Changes to a minibinder against an ArsR-type protein

The target is an HTH arsR-type domain-containing protein from Planctomycetaceae.

Target sequence: MEEKTDASARPIECAEKLKVLGEPIRFRLIEALQAGSMAVGDLAELLELPLMLVSHHLKVLLEYGFVQRQKEGRFVYYSLGDDVLRMNKLNLGCCELSFPASEDQRTKSGGEPL

Starting binder sequence: RSPYEIALELMEADEEDIERILKSEEFQEAVREIVRDLRARPPSEDDYIQAGAFAEKLAKYNAAGKGLAEEIASAFGVSLDELLERHKEFLRQ

Here is the predicted structure of the unmutated complex.
């Protein structure tokens, strides 16, 4: 078996990552973190979800490499992984997901705006 | 701080801080408050989600943590194993 070039290269591992993102709550967390780093409490408030449920799903995302965490005092902040978000695309190593947003106007701005 | 915000501190703690947090008066009072609240009214779906997650984390640390988790489960009127099973069920939904 040839050596993989990065940690995410196997088709089965890609399927597992897609299952992780397929959970609506985890997908909403990824969307919220596109705007930047957030504390668990702020994410729970934003999504109107129980604190411990948000914490659980963030740890699943952390386990699969979608997010990273940083502790500042007693607060913990989560952000998307360094290689995860580029130009509003979510990089899984095996594939990329594009998030629908107001990007339609950004795409036109990059071309020929009126 | 709410008792679940104090509980979150444990869930996000580094290994070197866990024993200190478990022994702190603030944390002990948070557990007592959670148990008191659960016993004061019929448990809701939200209670199973939040208290279940807390109990799961506690049960994984050590015997003292497991004892606290069992106390939380007793407030639901179930065993710790049953509480954790119900919690996992809600997470899958």
């Amino acid at each position: 078996m040839e050596e993989k070039t990065d940690a995410s290269a196997r088709p089965i591992e890609c399927a597992e990552k897609l299952k992780v993102l397929g959970e609506p709550i985890r997908f909403r967390l990824i969307e919220a973190l596109q705007a930047g780093s957030m504390a668990v409490g702020d994410l729970a408030e934003l999504l109107e979800l129980p604190l411990m449920l948000v914490s659980h799903h963030l740890k699943v995302l952390l386990e699969y490499g979608f997010v990273q965490r940083q502790k500042e005092g007693r607060f913990v902040y989560y952000s998307l992984g360094d290689d995860v978000l580029r130009m509003n695309k979510l990089n899984l190593g095996c594939c990329e997901l594009s998030f629908p947003a107001s990007e339609d106007q950004r795409t036109k701005s990059g071309g020929e705006p009126l | 701080r709410s008792p679940y915000e104090i509980a979150l501190e444990l869930m996000e703690a580094d290994e070197e801080d866990i024993e200190r947090i478990l022994k702190s008066e603030e944390f002990q009072e948070a557990v007592r408050e959670i148990v008191r609240d659960l016993r004061a009214r019929p448990p809701s779906e939200d209670d199973y989600i939040q208290a279940g997650a807390f109990a799961e984390k506690l049960a994984k640390y050590n015997a003292a943590g497991k004892g606290l988790a069992e106390e939380i489960a007793s407030a639901f009127g179930v065993s710790l194993d049953e509480l954790l099973e119900r919690h996992k069920e809600f997470l899958r939904q």

All structures and outcomes described here are computed predictions, not measurements.

The first mutant is A53F, in binder helix 4, where alanine rests against target M52. The prediction flags a large gain in affinity. Phenylalanine keeps M52 and also reaches target L53 and H56, probably covering surface that a methyl group leaves exposed. Binder F90 now meets target L53, while binder L91 eases off H56. This mutant becomes the current lead.

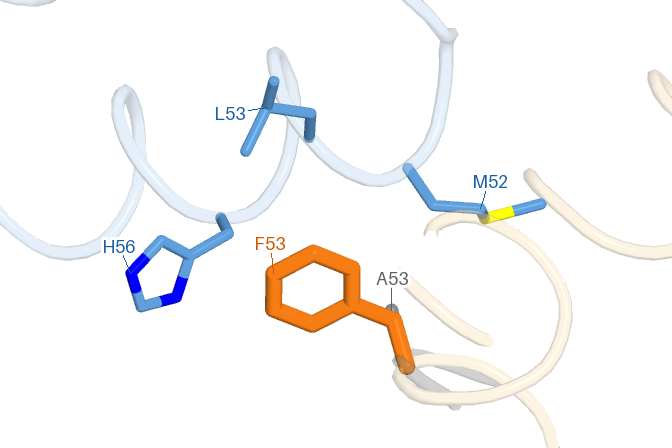
A53F, with the old side chain in gray, the new in orange, and target M52, L53 and H56 in blue. In every panel, a dashed line is a polar contact in that particular model; the text counts only contacts that most of the models share.

In R1M+Y4E+Q50N, the original R1 lies near like-charged target R74, and Y4 grazes target L51 and M52. Binder Q50 sits against target P50 and M52 and hydrogen-bonds to the backbone of L51 and M52. Incorporating these changes is expected to reduce affinity sharply. The mutant has no reliable modelled pose, and no single change can be blamed.

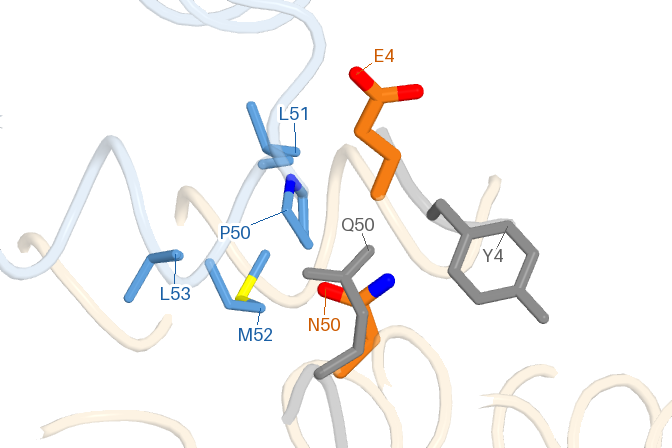
Q50N and Y4E beside target P50, L51, M52 and L53.

Q50V alone replaces that backbone-bonding glutamine in helix 4 with a small, branched hydrocarbon. Basically, it pushes predicted binding far downward. The binder's placement is uncertain, but a valine side chain cannot form hydrogen bonds and is a poor helix former, and both may matter.

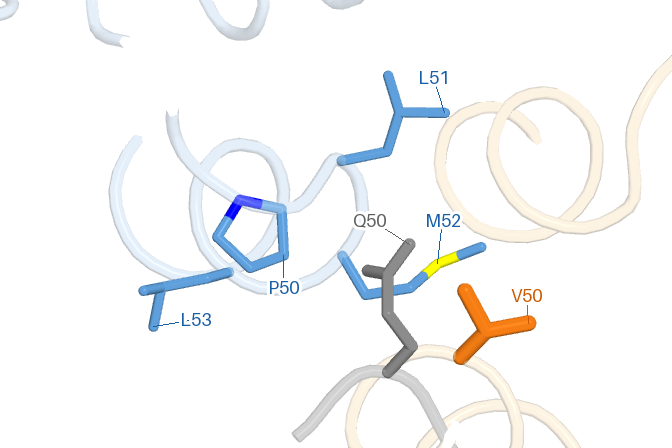
Q50V laid onto the earlier design's pose, with target P50, L51, M52 and L53.

R1E+I49W+L91Q reverses the charge near target R74, enlarges an isoleucine lying on target L53, and replaces a leucine that skims target H56. With these in place, the binder is predicted to bind much worse. No dependable pose emerges. Tryptophan may be too bulky here, though its effect is not isolated.

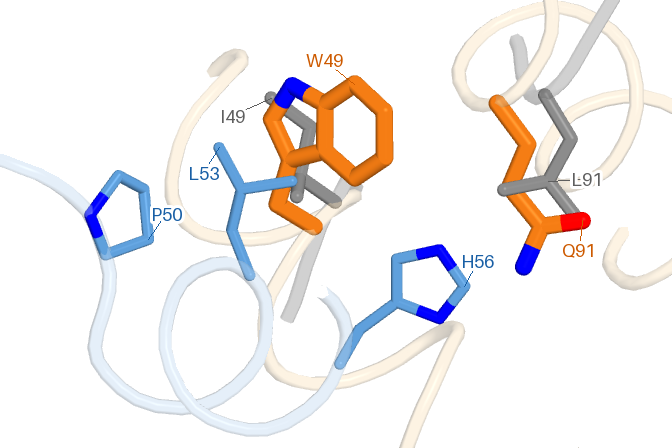
I49W and L91Q with target P50, L53 and H56.

M11E+E12F+F53T alters helices 1 and 4. Binder M11 touches target M52 and has a backbone hydrogen bond with K59. Binder E12 lies against target V40 and Y78, hydrogen-bonds to S55 and Y78, and holds R69 through a salt bridge and a backbone hydrogen bond. Binder F53 covers target M52, L53 and H56. The prediction flags a large affinity loss. The pose shifts: E11 pairs with target K59 and R69, F12 leans on target R69, Q70, K71 and V76, and T53 retains only target M52. The new contacts apparently cannot make up for the lost polar network and aromatic packing.

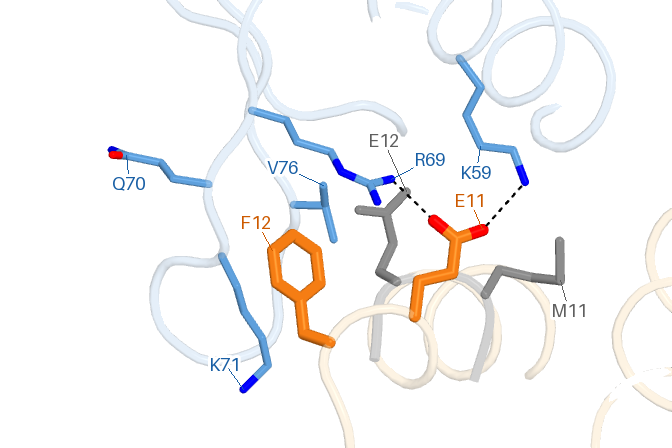
E12F and M11E, with the old binder laid onto the new pose, near target K59, R69, Q70, K71 and V76.

L91I changes a helix 6 leucine that only brushes target H56. Incorporating it is expected to reduce affinity. Isoleucine grazes target L53 instead, and binder F90 loses its hold on that residue, although binder Y4 gains target M52. Branching close to the backbone may disturb how this helix sits.

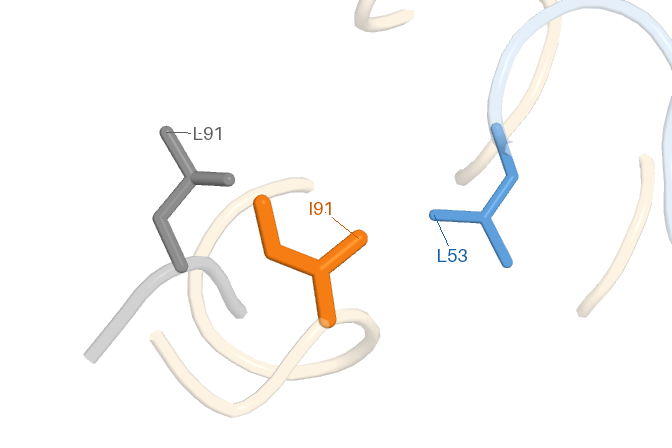
L91I near target L53, with the old binder laid onto the new pose.

Y4Q+L8M+E12F runs along helix 1, where Y4 skims target L51 and M52, L8 rests on target V40, and E12 bonds to target S55, R69 and Y78. The combination pushes modelled binding steeply downward, leaving no trustworthy pose. Both mutants containing E12F fare badly, which suggests that the glutamate matters, though neither tests it alone.

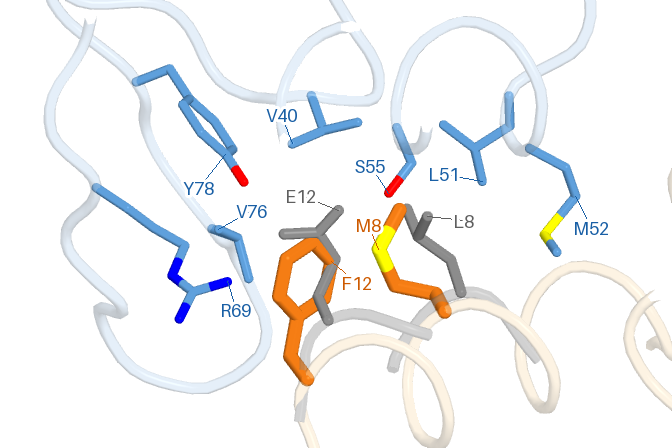
E12F and L8M with target V40, L51, M52, S55, R69, V76 and Y78.

Q50R puts a long, positive side chain where glutamine bonds to the backbone of target L51 and M52. With it in place, the binder is predicted to bind far worse and cannot be placed with confidence. Arginine can donate hydrogen bonds, so its length or charge is the likelier problem.

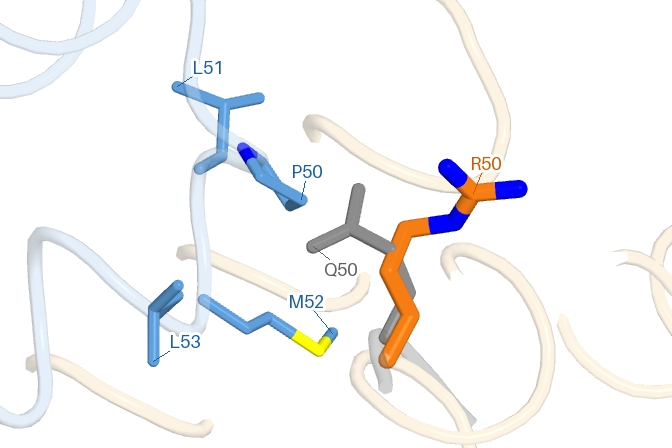
Q50R with target P50, L51, M52 and L53.

D17L+D46T+Q50F replaces the helix 2 aspartate paired with target K71, the helix 4 aspartate resting on target P50, and the same glutamine. The prediction flags a large drop in affinity. There is no reliable pose to inspect, but leucine cannot form the salt bridge, nor phenylalanine the amide's hydrogen bonds, and either loss could contribute.

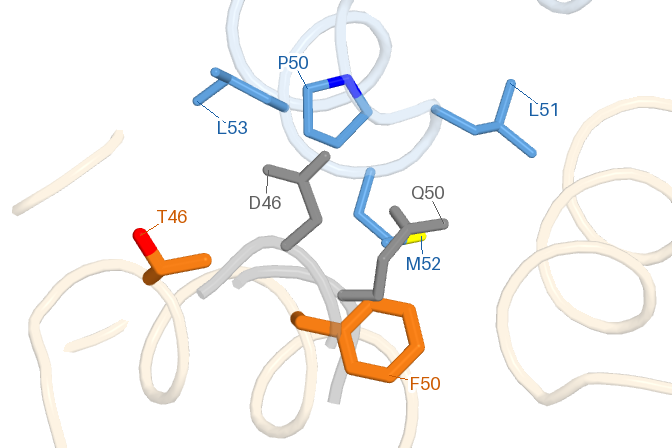
Q50F and D46T with target P50, L51, M52 and L53.

A13K changes a binder loop residue that has no steady contact with the target. Incorporating it is expected to lower affinity. K13 gains a backbone hydrogen bond with target K71, and binder Y4 and L8 pack more extensively. However, binder M11 loses target M52 and K59, and binder E12 loses its bond to target S55. The new contact seems to come at the price of unsettling the end of helix 1.

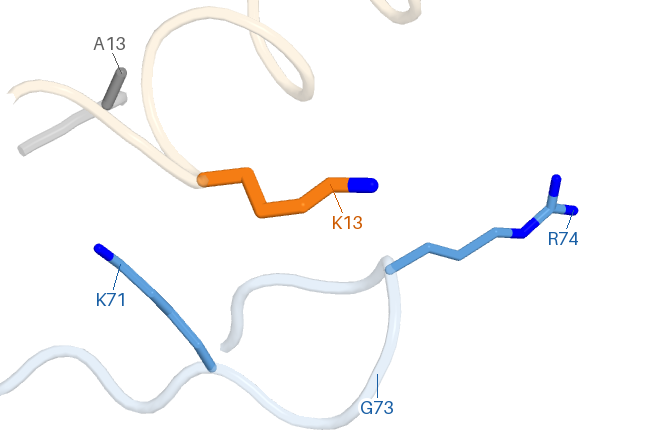
A13K near target K71, G73 and R74, with the old binder laid onto the new pose.

Q50A trims the glutamine spanning target P50, L51 and M52 to a methyl group. Basically, it pushes predicted binding downward. Alanine still touches M52 but gives up P50 and the backbone hydrogen bonds, and binder E12 no longer presses on target Y78. The penalty is milder than with valine or arginine, perhaps because alanine removes interactions without adding a poor fit.

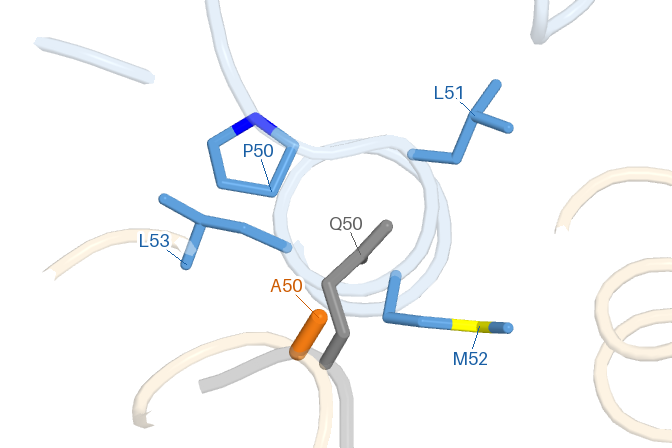
Q50A with target P50, L51, M52 and L53.

F53N exchanges the ring covering target M52, L53 and H56 for a small amide. With this change, the binder is predicted to bind much worse. No convincing pose is found, and a short polar group probably makes a poor partner for this largely nonpolar patch.

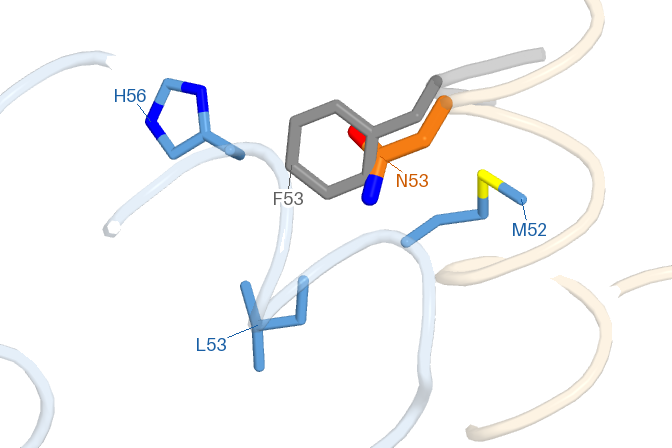
F53N with target M52, L53 and H56.

D17E lengthens the acid that pairs with target K71. The prediction flags essentially no change in affinity. Glutamate keeps the salt bridge, likely because the flexible lysine accommodates either length. Binder L8 and Q50 add packing on target L51 without evident benefit, and the current lead still carries only A53F.

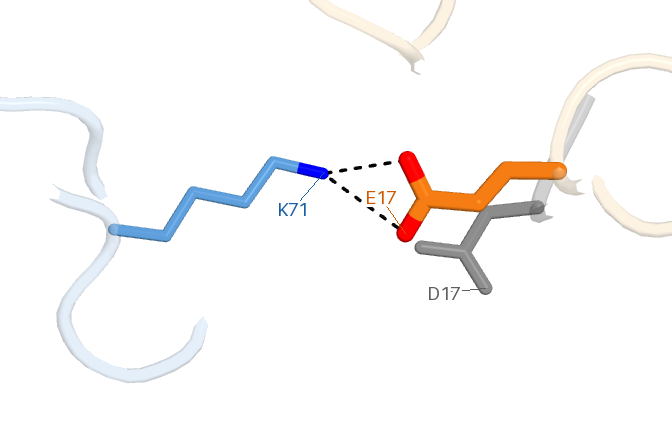
D17E with target K71.

R1M+E19D+G67E replaces the arginine near target R74, along with residues in helices 2 and 5 that have no steady target contact. Incorporating the set is expected to boost affinity. M1 lies against R74, while D19 and E67 remain off the interface. Trading charge repulsion for packing is a plausible reason, though the other changes could act through the binder's fold. All three join A53F in the current lead.

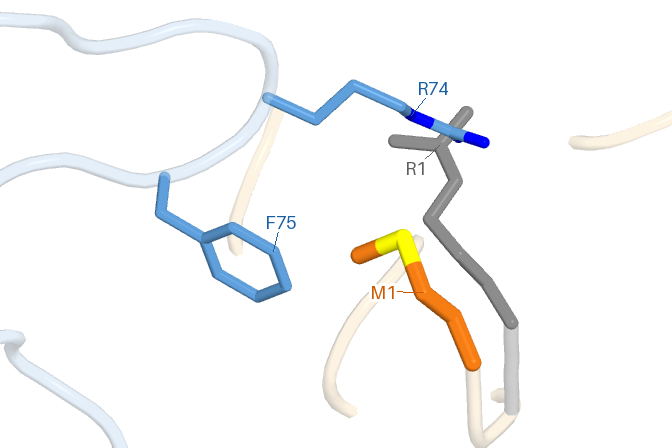
R1M with target R74 and F75.

L91V shortens the leucine at the edge of target H56. It pushes computed binding downward. Valine makes no lasting target contact, binder F90 loses target L53, and binder M1 loses target R74. Isoleucine also cost the F90 contact, so leucine may matter mainly by positioning its neighbour.

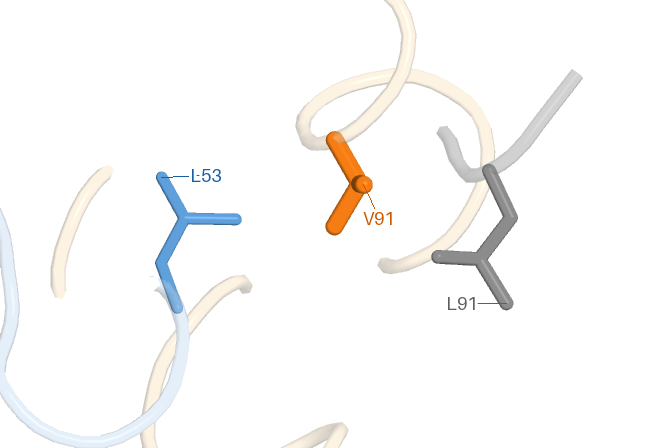
L91V and target L53, with the old binder laid onto the new pose.

D17E+Q50N+R92N changes the partner of target K71, the glutamine bonded to the target backbone, and a helix 6 arginine with no steady contact. With these in place, the binder is predicted to bind about as well as the current lead. E17 and N50 reproduce the old interactions and N92 stays off the interface, which fits the even result. The set is not carried forward.

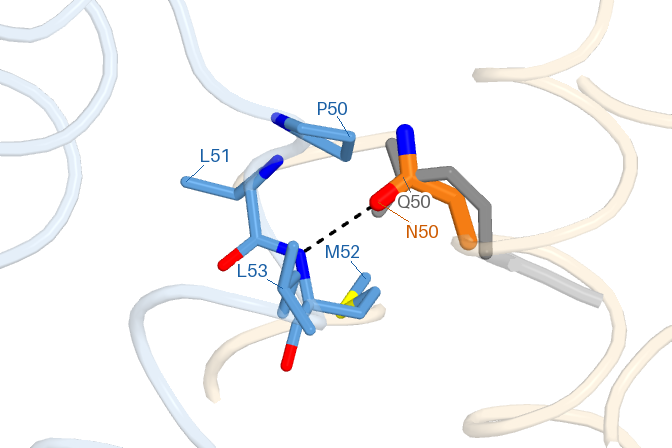
Q50N with target P50, L51, M52 and L53.

F53L substitutes a smaller hydrophobic side chain for the ring on target M52, L53 and H56. The prediction flags a loss of affinity. The new leucine keeps M52 and H56, but both it and binder F90 are out of contact with target L53. A new salt bridge from binder E12 to target K59 does not compensate. The patch appears to reward reach as well as nonpolar character.

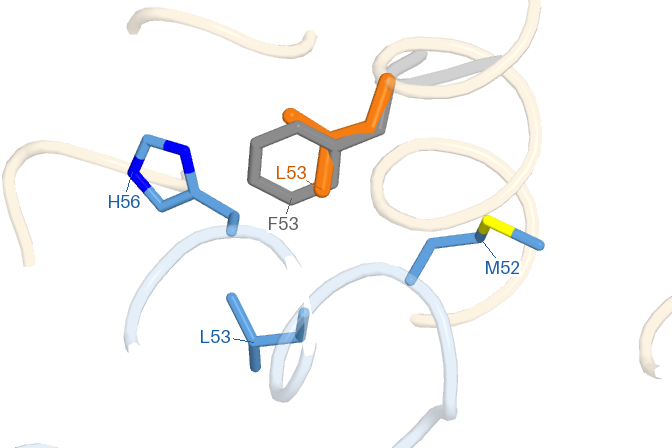
F53L with target M52, L53 and H56.

D46A removes the carboxylate from the residue resting on target P50. Basically, predicted binding stays where it is. Alanine only grazes the proline, suggesting that this contact contributes little. The current lead keeps its aspartate.

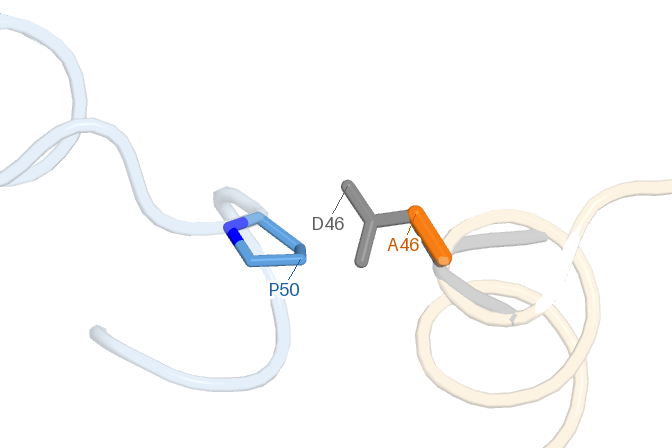
D46A with target P50.

Q50N, now on its own, shortens the amide side chain that touches target P50 and M52 and bonds to the backbone of L51 and M52. Incorporating it is expected to raise affinity, and it joins the current lead. Asparagine makes the same contacts, so these do not explain the gain, although a shorter side chain may give up less freedom on binding. In the earlier mutants containing Q50N, the other sequence differences presumably masked or outweighed its benefit.

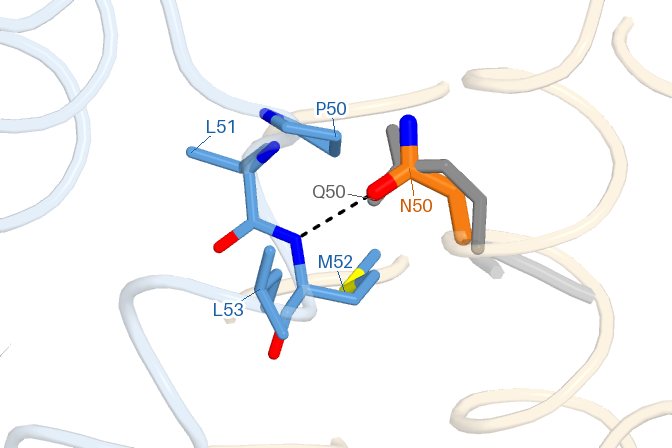
Q50N beside target P50, L51, M52 and L53.

The best design overall is R1M+E19D+Q50N+A53F+G67E. Its interface is modelled with confidence, and it is predicted to bind far better than the starting binder.

Final binder sequence: MSPYEIALELMEADEEDIDRILKSEEFQEAVREIVRDLRARPPSEDDYINAGFFAEKLAKYNAAGKELAEEIASAFGVSLDELLERHKEFLRQ

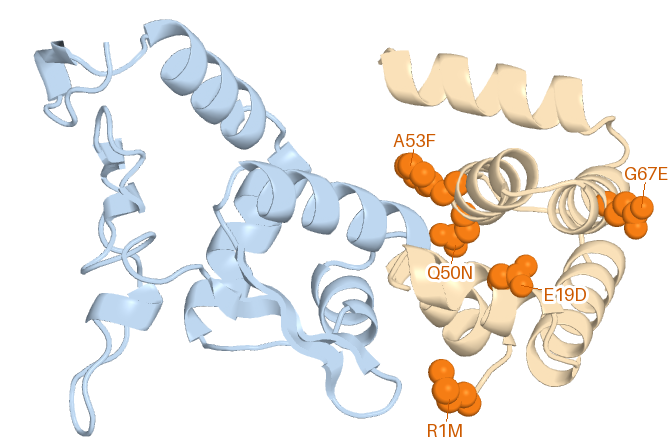
The whole final complex, with the target in pale blue, the binder in pale orange, and side chains that differ from the start as orange spheres.

The predictions favor a binder whose helix 4 grips the target from P50 to H56. At binder position 53 they prefer phenylalanine, which spans target M52, L53 and H56, to alanine, leucine or asparagine. At binder position 50 they prefer an amide that can bond to the backbone of target L51 and M52, with asparagine ahead of glutamine, alanine worse, and valine and arginine much worse. Binder I49 and F90 add hydrophobic packing on target L53, and binder position 91 is better left as leucine than changed to isoleucine or valine.

On binder helix 1, the favored designs keep nonpolar L8 and M11 against the target's V40, L51 and M52 surface, and E12 bonded to target S55, R69 and Y78, although the evidence here comes from combined changes. Either acid at binder position 17 serves target K71, and binder position 46 tolerates alanine. The predictions argue against lysine at binder position 13 and, more tentatively, favor a neutral, nonpolar side chain over a positive one beside target R74.